Biochemist: The target is an SH3b domain-containing protein from Micromonosporaceae, with this sequence: MGAAAAPVAAAPPASAAVCNVTPSTNVPQSGAFLYEGVNIRSGPGTNCVSHGLGYSSHSVTYRCWTVGDNVGGHTTWTYLRNNTTGVTGWVSDQFLSSYGSAYHC

The starting design is an 82-residue helical minibinder: LEALFRLINRMYERLKAYSDASANPEVLRQIDEAYEETKRYMEEVLNSPDYSEKQKIIAKKVFGKYLYLFEELRKKKAAAMQ

The two are predicted to dock like this:
Amino acid sequence: MGAAAAPVAAAPPASAAVCNVTPSTNVPQSGAFLYEGVNIRSGPGTNCVSHGLGYSSHSVTYRCWTVGDNVGGHTTWTYLRNNTTGVTGWVSDQFLSSYGSAYHC
Amino acid sequence: LEALFRLINRMYERLKAYSDASANPEVLRQIDEAYEETKRYMEEVLNSPDYSEKQKIIAKKVFGKYLYLFEELRKKKAAAMQ
Repeated sequence: MGAAAAPVAAAPPASAAVCNVTPSTNVPQSGAFLYEGVNIRSGPGTNCVSHGLGYSSHSVTYRCWTVGDNVGGHTTWTYLRNNTTGVTGWVSDQFLSSYGSAYHC
Repeated sequence: LEALFRLINRMYERLKAYSDASANPEVLRQIDEAYEETKRYMEEVLNSPDYSEKQKIIAKKVFGKYLYLFEELRKKKAAAMQ
């Protein structure tokens, strides 16, 4: 009886997310930051510079979501506008109400 | 919560692997399998007494995003085979 080895893929090295990404898709949806001092980044990755911060008291409009860097087991990121500050950018869905946007970019 | 994170990471790695793979009938079949497996995991989580209602709401949204991504990847790979 031969062993059928399912490939156990070694965890591949994380690919750096592309920064300075502005999606063309815009499906507005009200949202919120779940925490204080949430970075709003230039792309869906932690290697991307922060444009500014979001706080739980801020008004937020989600736009759309995509796959980006894996942060603490969470791989999807939402492009949003912080209505309070005017800053736009990407935030990992784990930091957002309703797990971010419902609409793929 | 730890078990849910492991399922999410598995879906991510499968999505990444199939995204990198050549477009061929075996990859399409594997994407379909990943889609159906993701549905089964979602149903197991949603029906399990081991998860809170808050955890089930989050899980449904996470699994839903992965189901969508597998569907879109399949379309992309199938179109590349024409």

Which part of the target are we looking at?

Structural biologist: A surface formed by strand residues such as Trp65, Val67 and Thr76, the loop from Asn70 to Thr75, Asp93 in a helix, and the tail from Ser98 to His104. Every structure and every change in binding here comes from a computer model, and none is measured. The starting design has no reliable pose, so its residues have no assignable contacts.

Biochemist: What does the binder variant Lys16Ala/Val62Asn/Tyr66Ile/Tyr68Ala do, with one replacement in helix 1 and the rest in helix 3?

Structural biologist: It is disfavored by the calculation relative to the start. It removes considerable side-chain bulk, but the pose stays uncertain, so I cannot point to a lost contact.

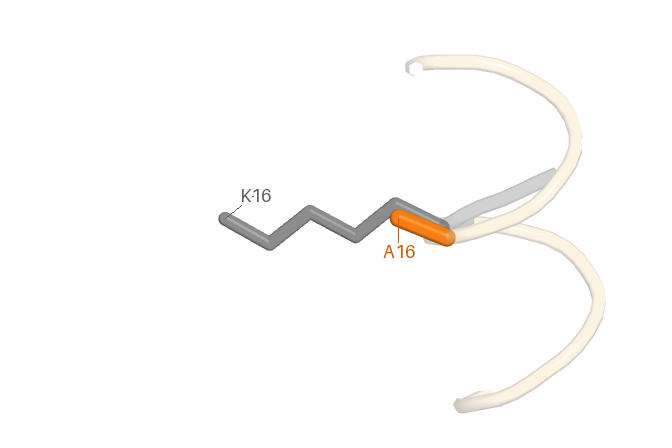
Lys16Ala with the old binder overlaid on the new pose and no target residue close enough to draw; close-ups show old side chains in gray, new ones in orange and target residues in blue. In every panel, a dashed line is a polar contact in that particular model; the text goes by what most predictions agree on, which may be fewer bonds.

Biochemist: And Lys16Phe/Val62Lys/Lys65Ile/Tyr66Leu?

Structural biologist: That is computed to be unfavorable. Two lysines become hydrophobic and a valine becomes charged, without producing a dependable docking arrangement.

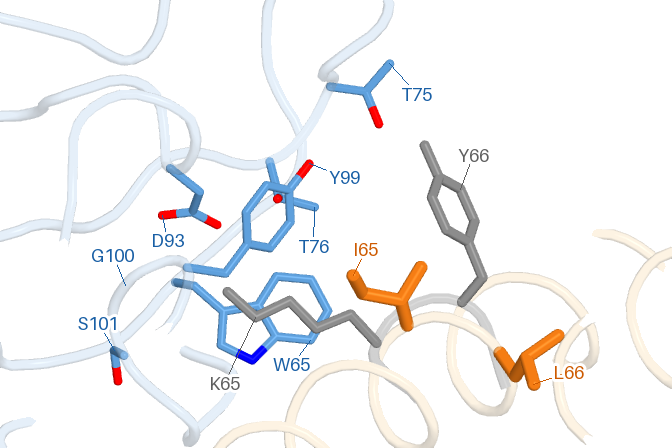
Lys65Ile and Tyr66Leu, with target residues including Trp65, Thr75, Asp93 and Tyr99.

Biochemist: How does Tyr12Thr/Glu13Asn/Lys16Asn/Lys65Trp fare?

Structural biologist: The calculation disfavors it. The binder remains poorly placed. Threonine and asparagine are weak helix formers and might unsettle helix 1, though that is only an inference.

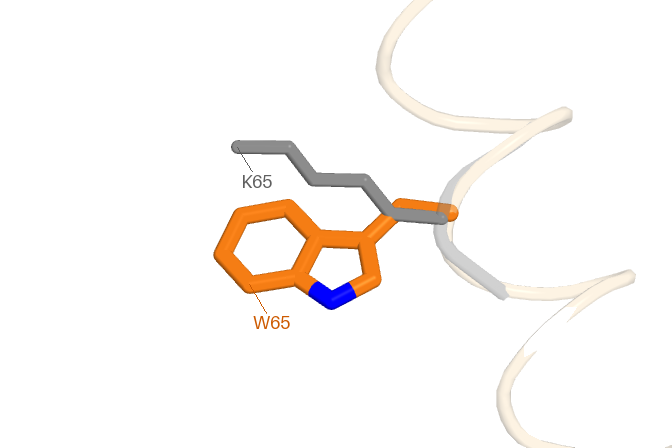
Lys65Trp with the old binder overlaid on the new pose and no target residue within drawing range.

Biochemist: What about Glu13Val/Lys16Tyr/Ile58Gly/Tyr66Ser?

Structural biologist: Against the start, it is computed to be unfavorable, and its position on the target is unresolved. Glycine could loosen helix 3, but its effect cannot be separated from the others.

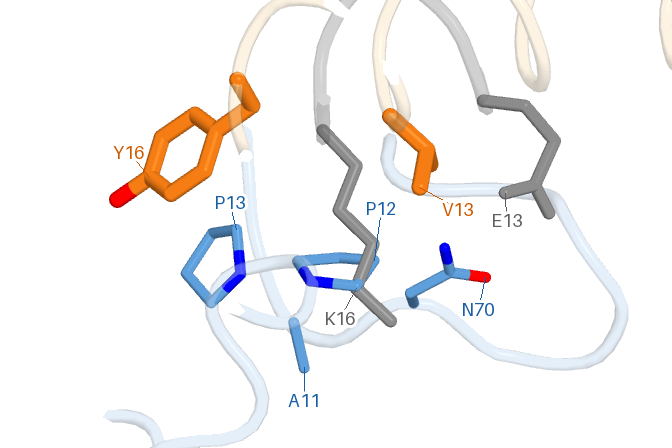
Lys16Tyr and Glu13Val with the old binder overlaid on the new pose, near target Ala11, Pro12, Pro13 and Asn70.

Biochemist: Take Val62Trp alone, a large aromatic ring in helix 3.

Structural biologist: It is disfavored by the calculation. The added hydrophobic surface yields no trustworthy pose, so contacts cannot tell us why.

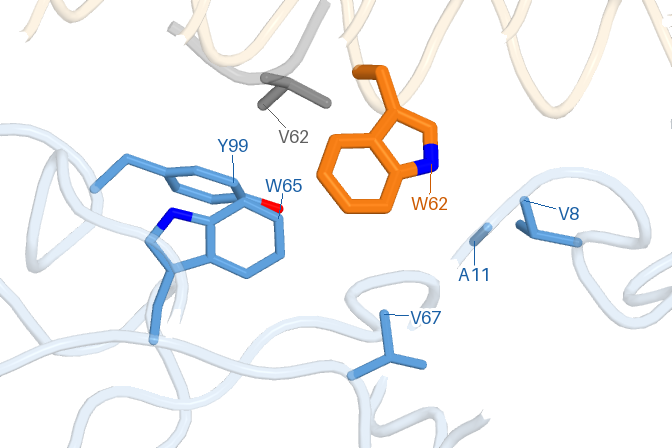
Val62Trp, with target residues including Trp65, Val67 and Tyr99.

Biochemist: Tyr66Phe removes just a hydroxyl from that helix. What happens?

Structural biologist: This too is computed to be unfavorable. With neither version placed reliably, I cannot attribute it to a lost hydrogen bond.

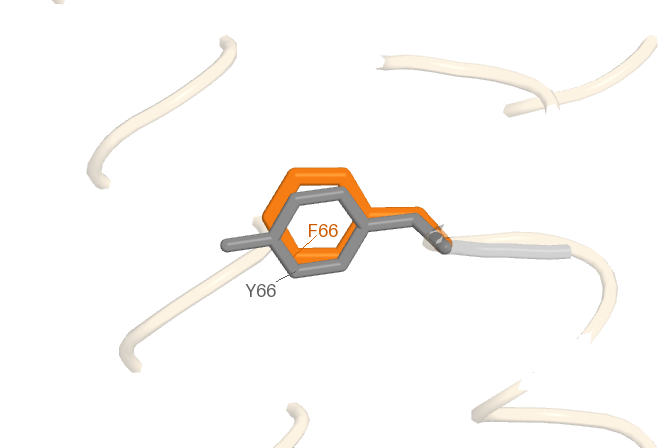
Tyr66Phe with the old binder overlaid on the new pose and no target residue near enough to show.

Biochemist: And Gln30Glu, which puts a negative charge in helix 2?

Structural biologist: It is favored by the calculation and becomes the running best. The binder now has a defined pose, yet Glu30 makes no consistent contact with the target. The effect may be indirect, perhaps through charge interactions among the binder's helices.

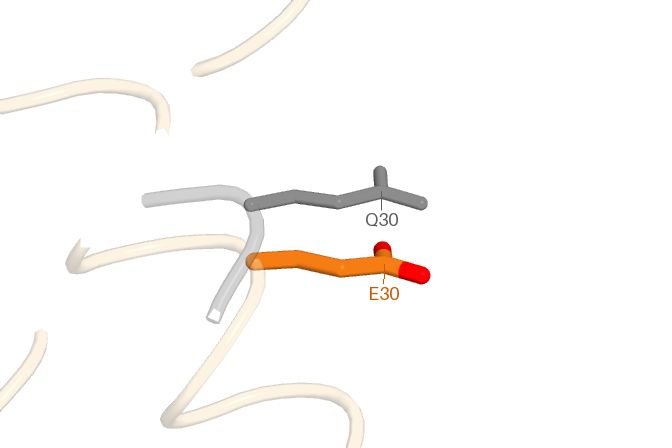
Gln30Glu, with no target residue close enough to draw.

Biochemist: Keeping Glu30, consider Lys61Ser in helix 3. What does that lysine touch?

Structural biologist: It lies against target Ser98 and Tyr99 and hydrogen-bonds to the Ser98 backbone. The replacement is computed to be unfavorable, and the pose becomes uncertain again. Lysine offers a long hydrocarbon stem for packing and an amino group that can donate to backbone carbonyls. Serine is probably too short to do either job here.

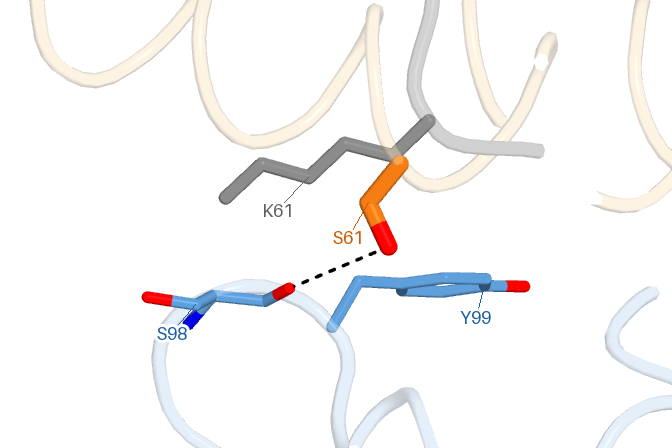
Lys61Ser beside target Ser98 and Tyr99.

Biochemist: What about Glu13Gln/Val27Leu/Gly64Leu/Tyr68Phe on the Glu30 design?

Structural biologist: Of the old residues, only Tyr68 has a steady partner, resting against target His104. The variant is strongly favored by the calculation, and all four replacements enter the running best.

The pose shifts. Gln13 packs against target Asn70 and hydrogen-bonds to Thr75, while Phe68 meets Trp65 as well as His104. Binder Glu2 gains a hydrogen bond to His74, Asn9 settles against Gly73, and Lys61 bonds to the Gly100 backbone. In exchange, binder Phe5, Tyr12 and Ile58 leave Gly73, Val67 and Tyr99, respectively.

An amide plausibly suits the polar loop, and phenylalanine the aromatic patch. Neither new leucine engages the target, though replacing glycine may steady helix 3. This variant cannot divide the credit among them.

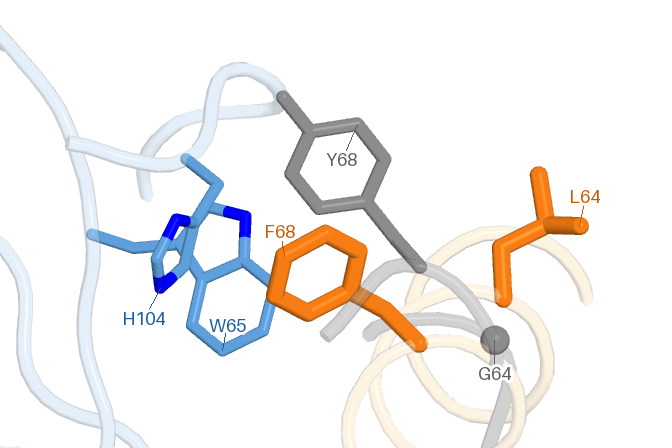
Tyr68Phe and Gly64Leu, with target Trp65 and His104.

Biochemist: From there, what does Glu2Ala/Tyr12Lys/Gln13Asn/Phe68Ile do?

Structural biologist: Beforehand, Glu2 bonds to target His74, Tyr12 rests on Thr75, Gln13 engages Asn70 and Thr75, and Phe68 touches Trp65 and His104. The combination is computed to be highly unfavorable. In a shifted pose, Ala2 and Asn13 lose their partners, and Ile68 keeps only His104. Lys12 retains Thr75 and reaches Val67 and the Gly68 backbone, but binder Lys61 loses Gly100 and Ala102. The shorter side chains may be unable to span the same gaps.

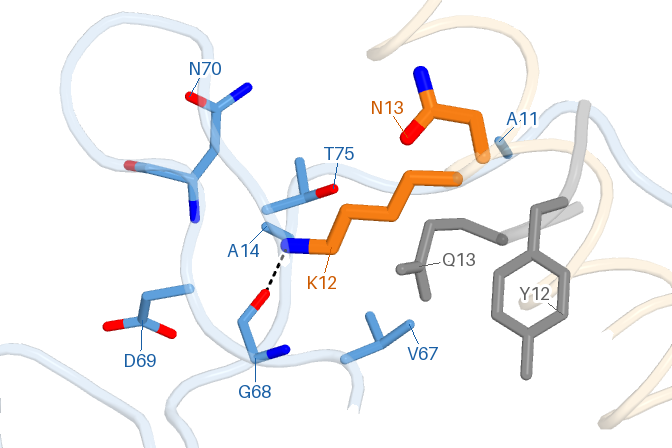
Tyr12Lys and Gln13Asn with the old binder overlaid on the new pose, near target residues including Val67, Gly68, Asn70 and Thr75.

Biochemist: And Glu2Lys/Asn9Glu/Tyr66His/Phe68Tyr?

Structural biologist: Glu2 and Phe68 have the partners just described. Asn9 hydrogen-bonds to target Asn70 and packs against Gly73, and Tyr66 leans on Thr75. The calculation strongly disfavors this variant. Lys2 misses His74, Glu9 keeps the Asn70 bond but trades Gly73 for Thr75, and His66 only grazes Thr75. The unchanged Gln13 also disengages. Tyr68 keeps its packing and adds a hydrogen bond to His104, which apparently cannot offset the looser hold on the loop.

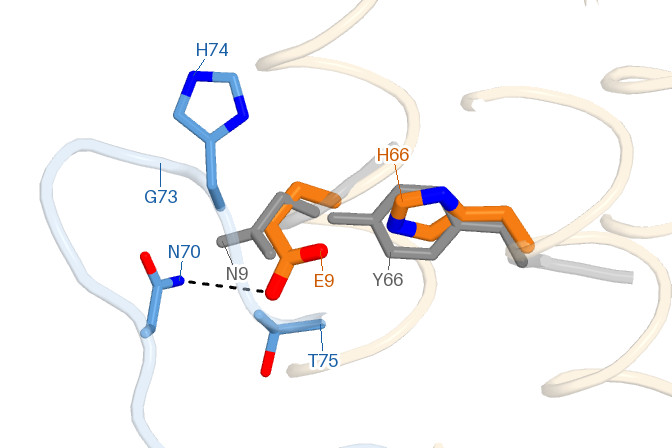
Asn9Glu and Tyr66His, with target Asn70, Gly73, His74 and Thr75.

Biochemist: Gln13Glu/Leu27Val/Phe68Tyr/Lys76Glu restores three starting residues and reverses a charge in helix 3. How does it compare?

Structural biologist: Gln13 holds target Asn70 and Thr75, and Phe68 holds Trp65 and His104; Leu27 and Lys76 have no regular partners. It is computed to be unfavorable by a wide margin. Tyr68 keeps both aromatic neighbors, so that packing is not unique to phenylalanine. However, the binder moves and Glu13 disengages. The Glu2–His74, Asn9–Gly73 and Lys61–Gly100 contacts go too. Binder Tyr12 picks up Asn70 and Tyr66 bonds to Thr75, but this seating seems a poorer match.

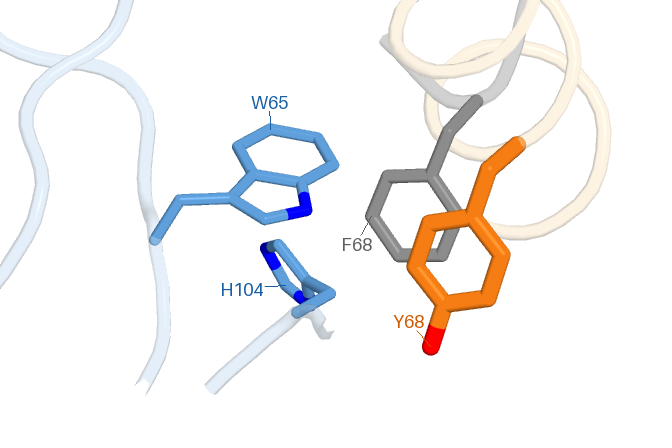
Phe68Tyr beside target Trp65 and His104.

Biochemist: What happens with Glu2Pro/Asn9Asp/Tyr66Gln/Lys76Glu?

Structural biologist: Glu2, Asn9 and Tyr66 all touch the target loop from Asn70 to Thr75, while Lys76 stays clear. The variant is heavily disfavored by the calculation, and no reliable pose remains. Proline cannot reproduce glutamate's side-chain hydrogen bond, aspartate lacks asparagine's donor group, and glutamine has no ring. Any of these could contribute.

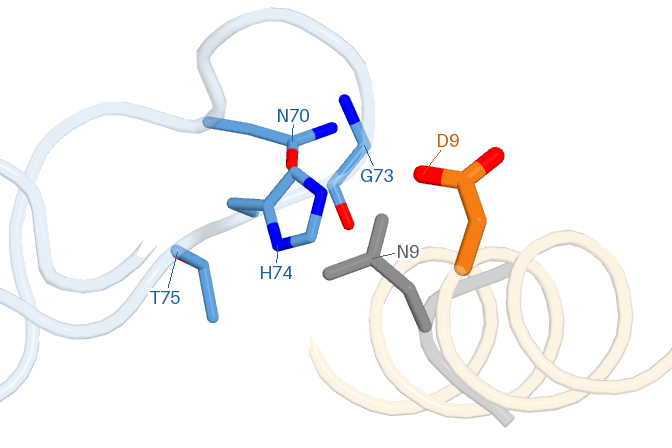
Asn9Asp with the variant overlaid on the earlier pose, near target Asn70, Gly73, His74 and Thr75.

Biochemist: Asn24Asp changes the binder loop between helices 1 and 2. Does that asparagine touch the target?

Structural biologist: Not consistently. The replacement is computed to be strongly unfavorable. Asp24 has no target partner either, yet binder Glu2 loses its hydrogen bond to His74. A subtle change in the helical bundle is possible, but the contacts do not explain so large an effect.

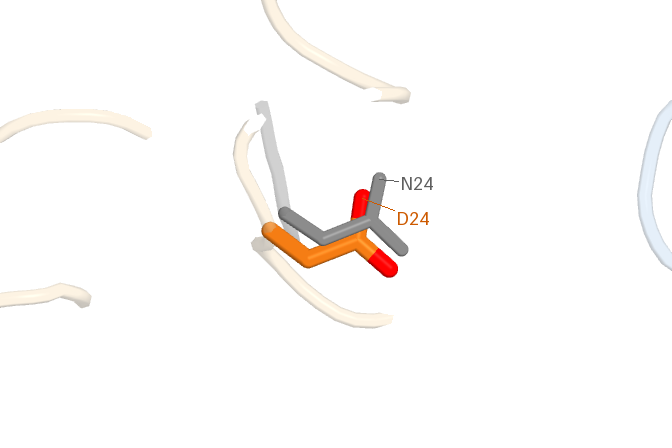
Asn24Asp with the old binder overlaid on the new pose and no target residue within drawing range.

Biochemist: And Ile57Ala, in helix 3?

Structural biologist: Ile57 has no steady contact with the target. The calculation disfavors its replacement sharply. Ala57 makes none either, but the pose shifts: binder Glu2 leaves His74, Asn9 leaves Gly73, and Gln13 stops packing against Asn70. Phe5, Tyr12 and Leu15 instead meet His74, Asn70 and Val67, respectively. The isoleucine may support the binder's shape from outside the interface.

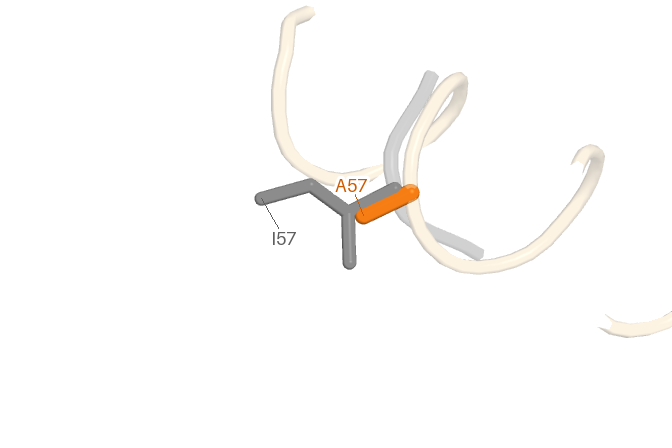
Ile57Ala with the old binder overlaid on the new pose and no target residue near enough to show.

Biochemist: How about Asn9Arg/Pro25Glu/Phe68Ser/Lys76Arg?

Structural biologist: Asn9 sits against target Asn70 and Gly73, and Phe68 against Trp65 and His104. Pro25 and Lys76 lack steady partners. Together the replacements are computed to be very unfavorable, and the binder can no longer be placed with confidence. Arginine may crowd the loop while serine leaves the aromatic patch uncovered, though neither is isolated here.

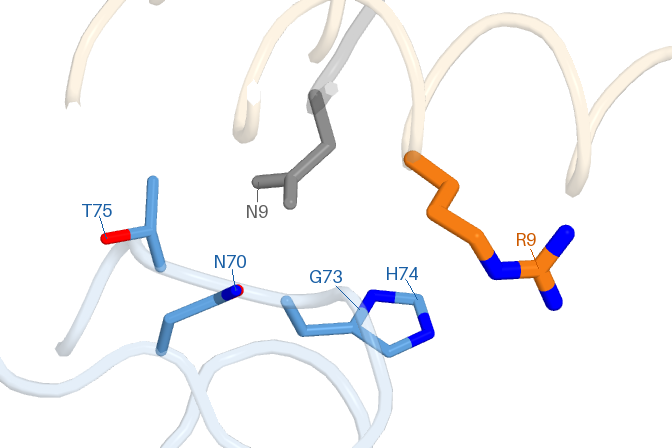
Asn9Arg with the variant overlaid on the earlier pose, near target Asn70, Gly73, His74 and Thr75.

Biochemist: What does Gln13Glu do by itself?

Structural biologist: Gln13 packs against target Asn70 and hydrogen-bonds to Thr75. The replacement is disfavored by the calculation. Glu13 preserves those contacts, while binder Lys61 loses its packing against Ser98. The similarly shaped but neutral amide may avoid the cost of partly burying a charge, although the contacts alone do not establish that.

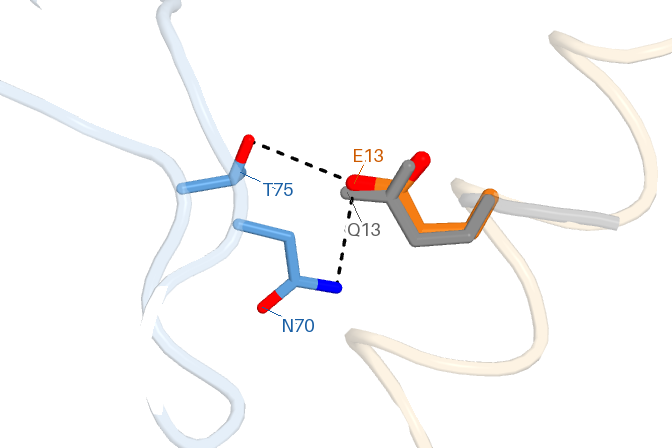
Gln13Glu beside target Asn70 and Thr75.

Biochemist: Which design comes out best overall?

Structural biologist: The one carrying Glu13Gln/Val27Leu/Gln30Glu/Gly64Leu/Tyr68Phe. It is strongly favored by the calculation over the start and has a confidently predicted interface. Its sequence is: LEALFRLINRMYQRLKAYSDASANPELLREIDEAYEETKRYMEEVLNSPDYSEKQKIIAKKVFLKYLFLFEELRKKKAAAMQ

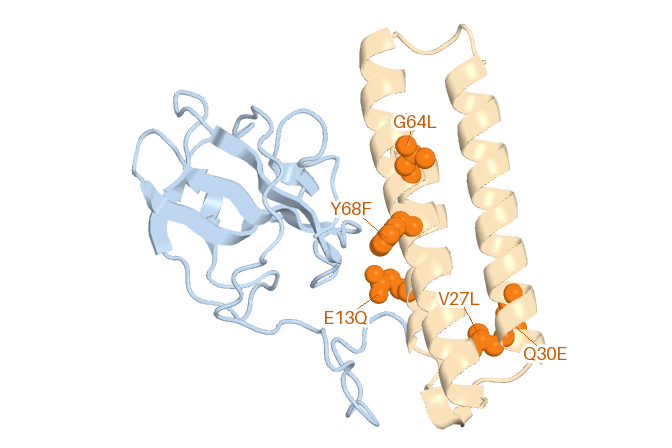
The whole final complex, with the target pale blue, the binder pale orange and side chains that differ from the start as orange spheres.

Biochemist: So what does this target want from a binder?

Structural biologist: The predictions favor a helix that meets its polar loop with hydrogen-bonding side chains: binder Glu2 for target His74, Asn9 for Asn70 and Gly73, and Gln13 for Asn70 and Thr75. Binder Tyr12 and Tyr66 add ring packing against Thr75.

They also favor long, positive side chains in helix 3. Lys61 bonds to the backbone of target Ser98 and Gly100. Lys65 forms a salt bridge with Asp93, bonds to the backbone of Tyr99 and Ser101, and packs against Trp65, Thr76 and Tyr99. Hydrophobic residues complete the modelled interface, with binder Val62 on Tyr99, Phe68 on Trp65 and His104, and Leu69 on Trp65 and Val67.

Single replacements support Lys61 and Gln13 most directly; the other interface preferences rest mainly on modelled contacts and combined changes. Away from the interface, the predictions favor keeping Glu30, Asn24 and Ile57. They argue against shortening Lys61, putting a negative charge at binder position 13, or trading the hold on the Asn70–Thr75 loop for contacts elsewhere.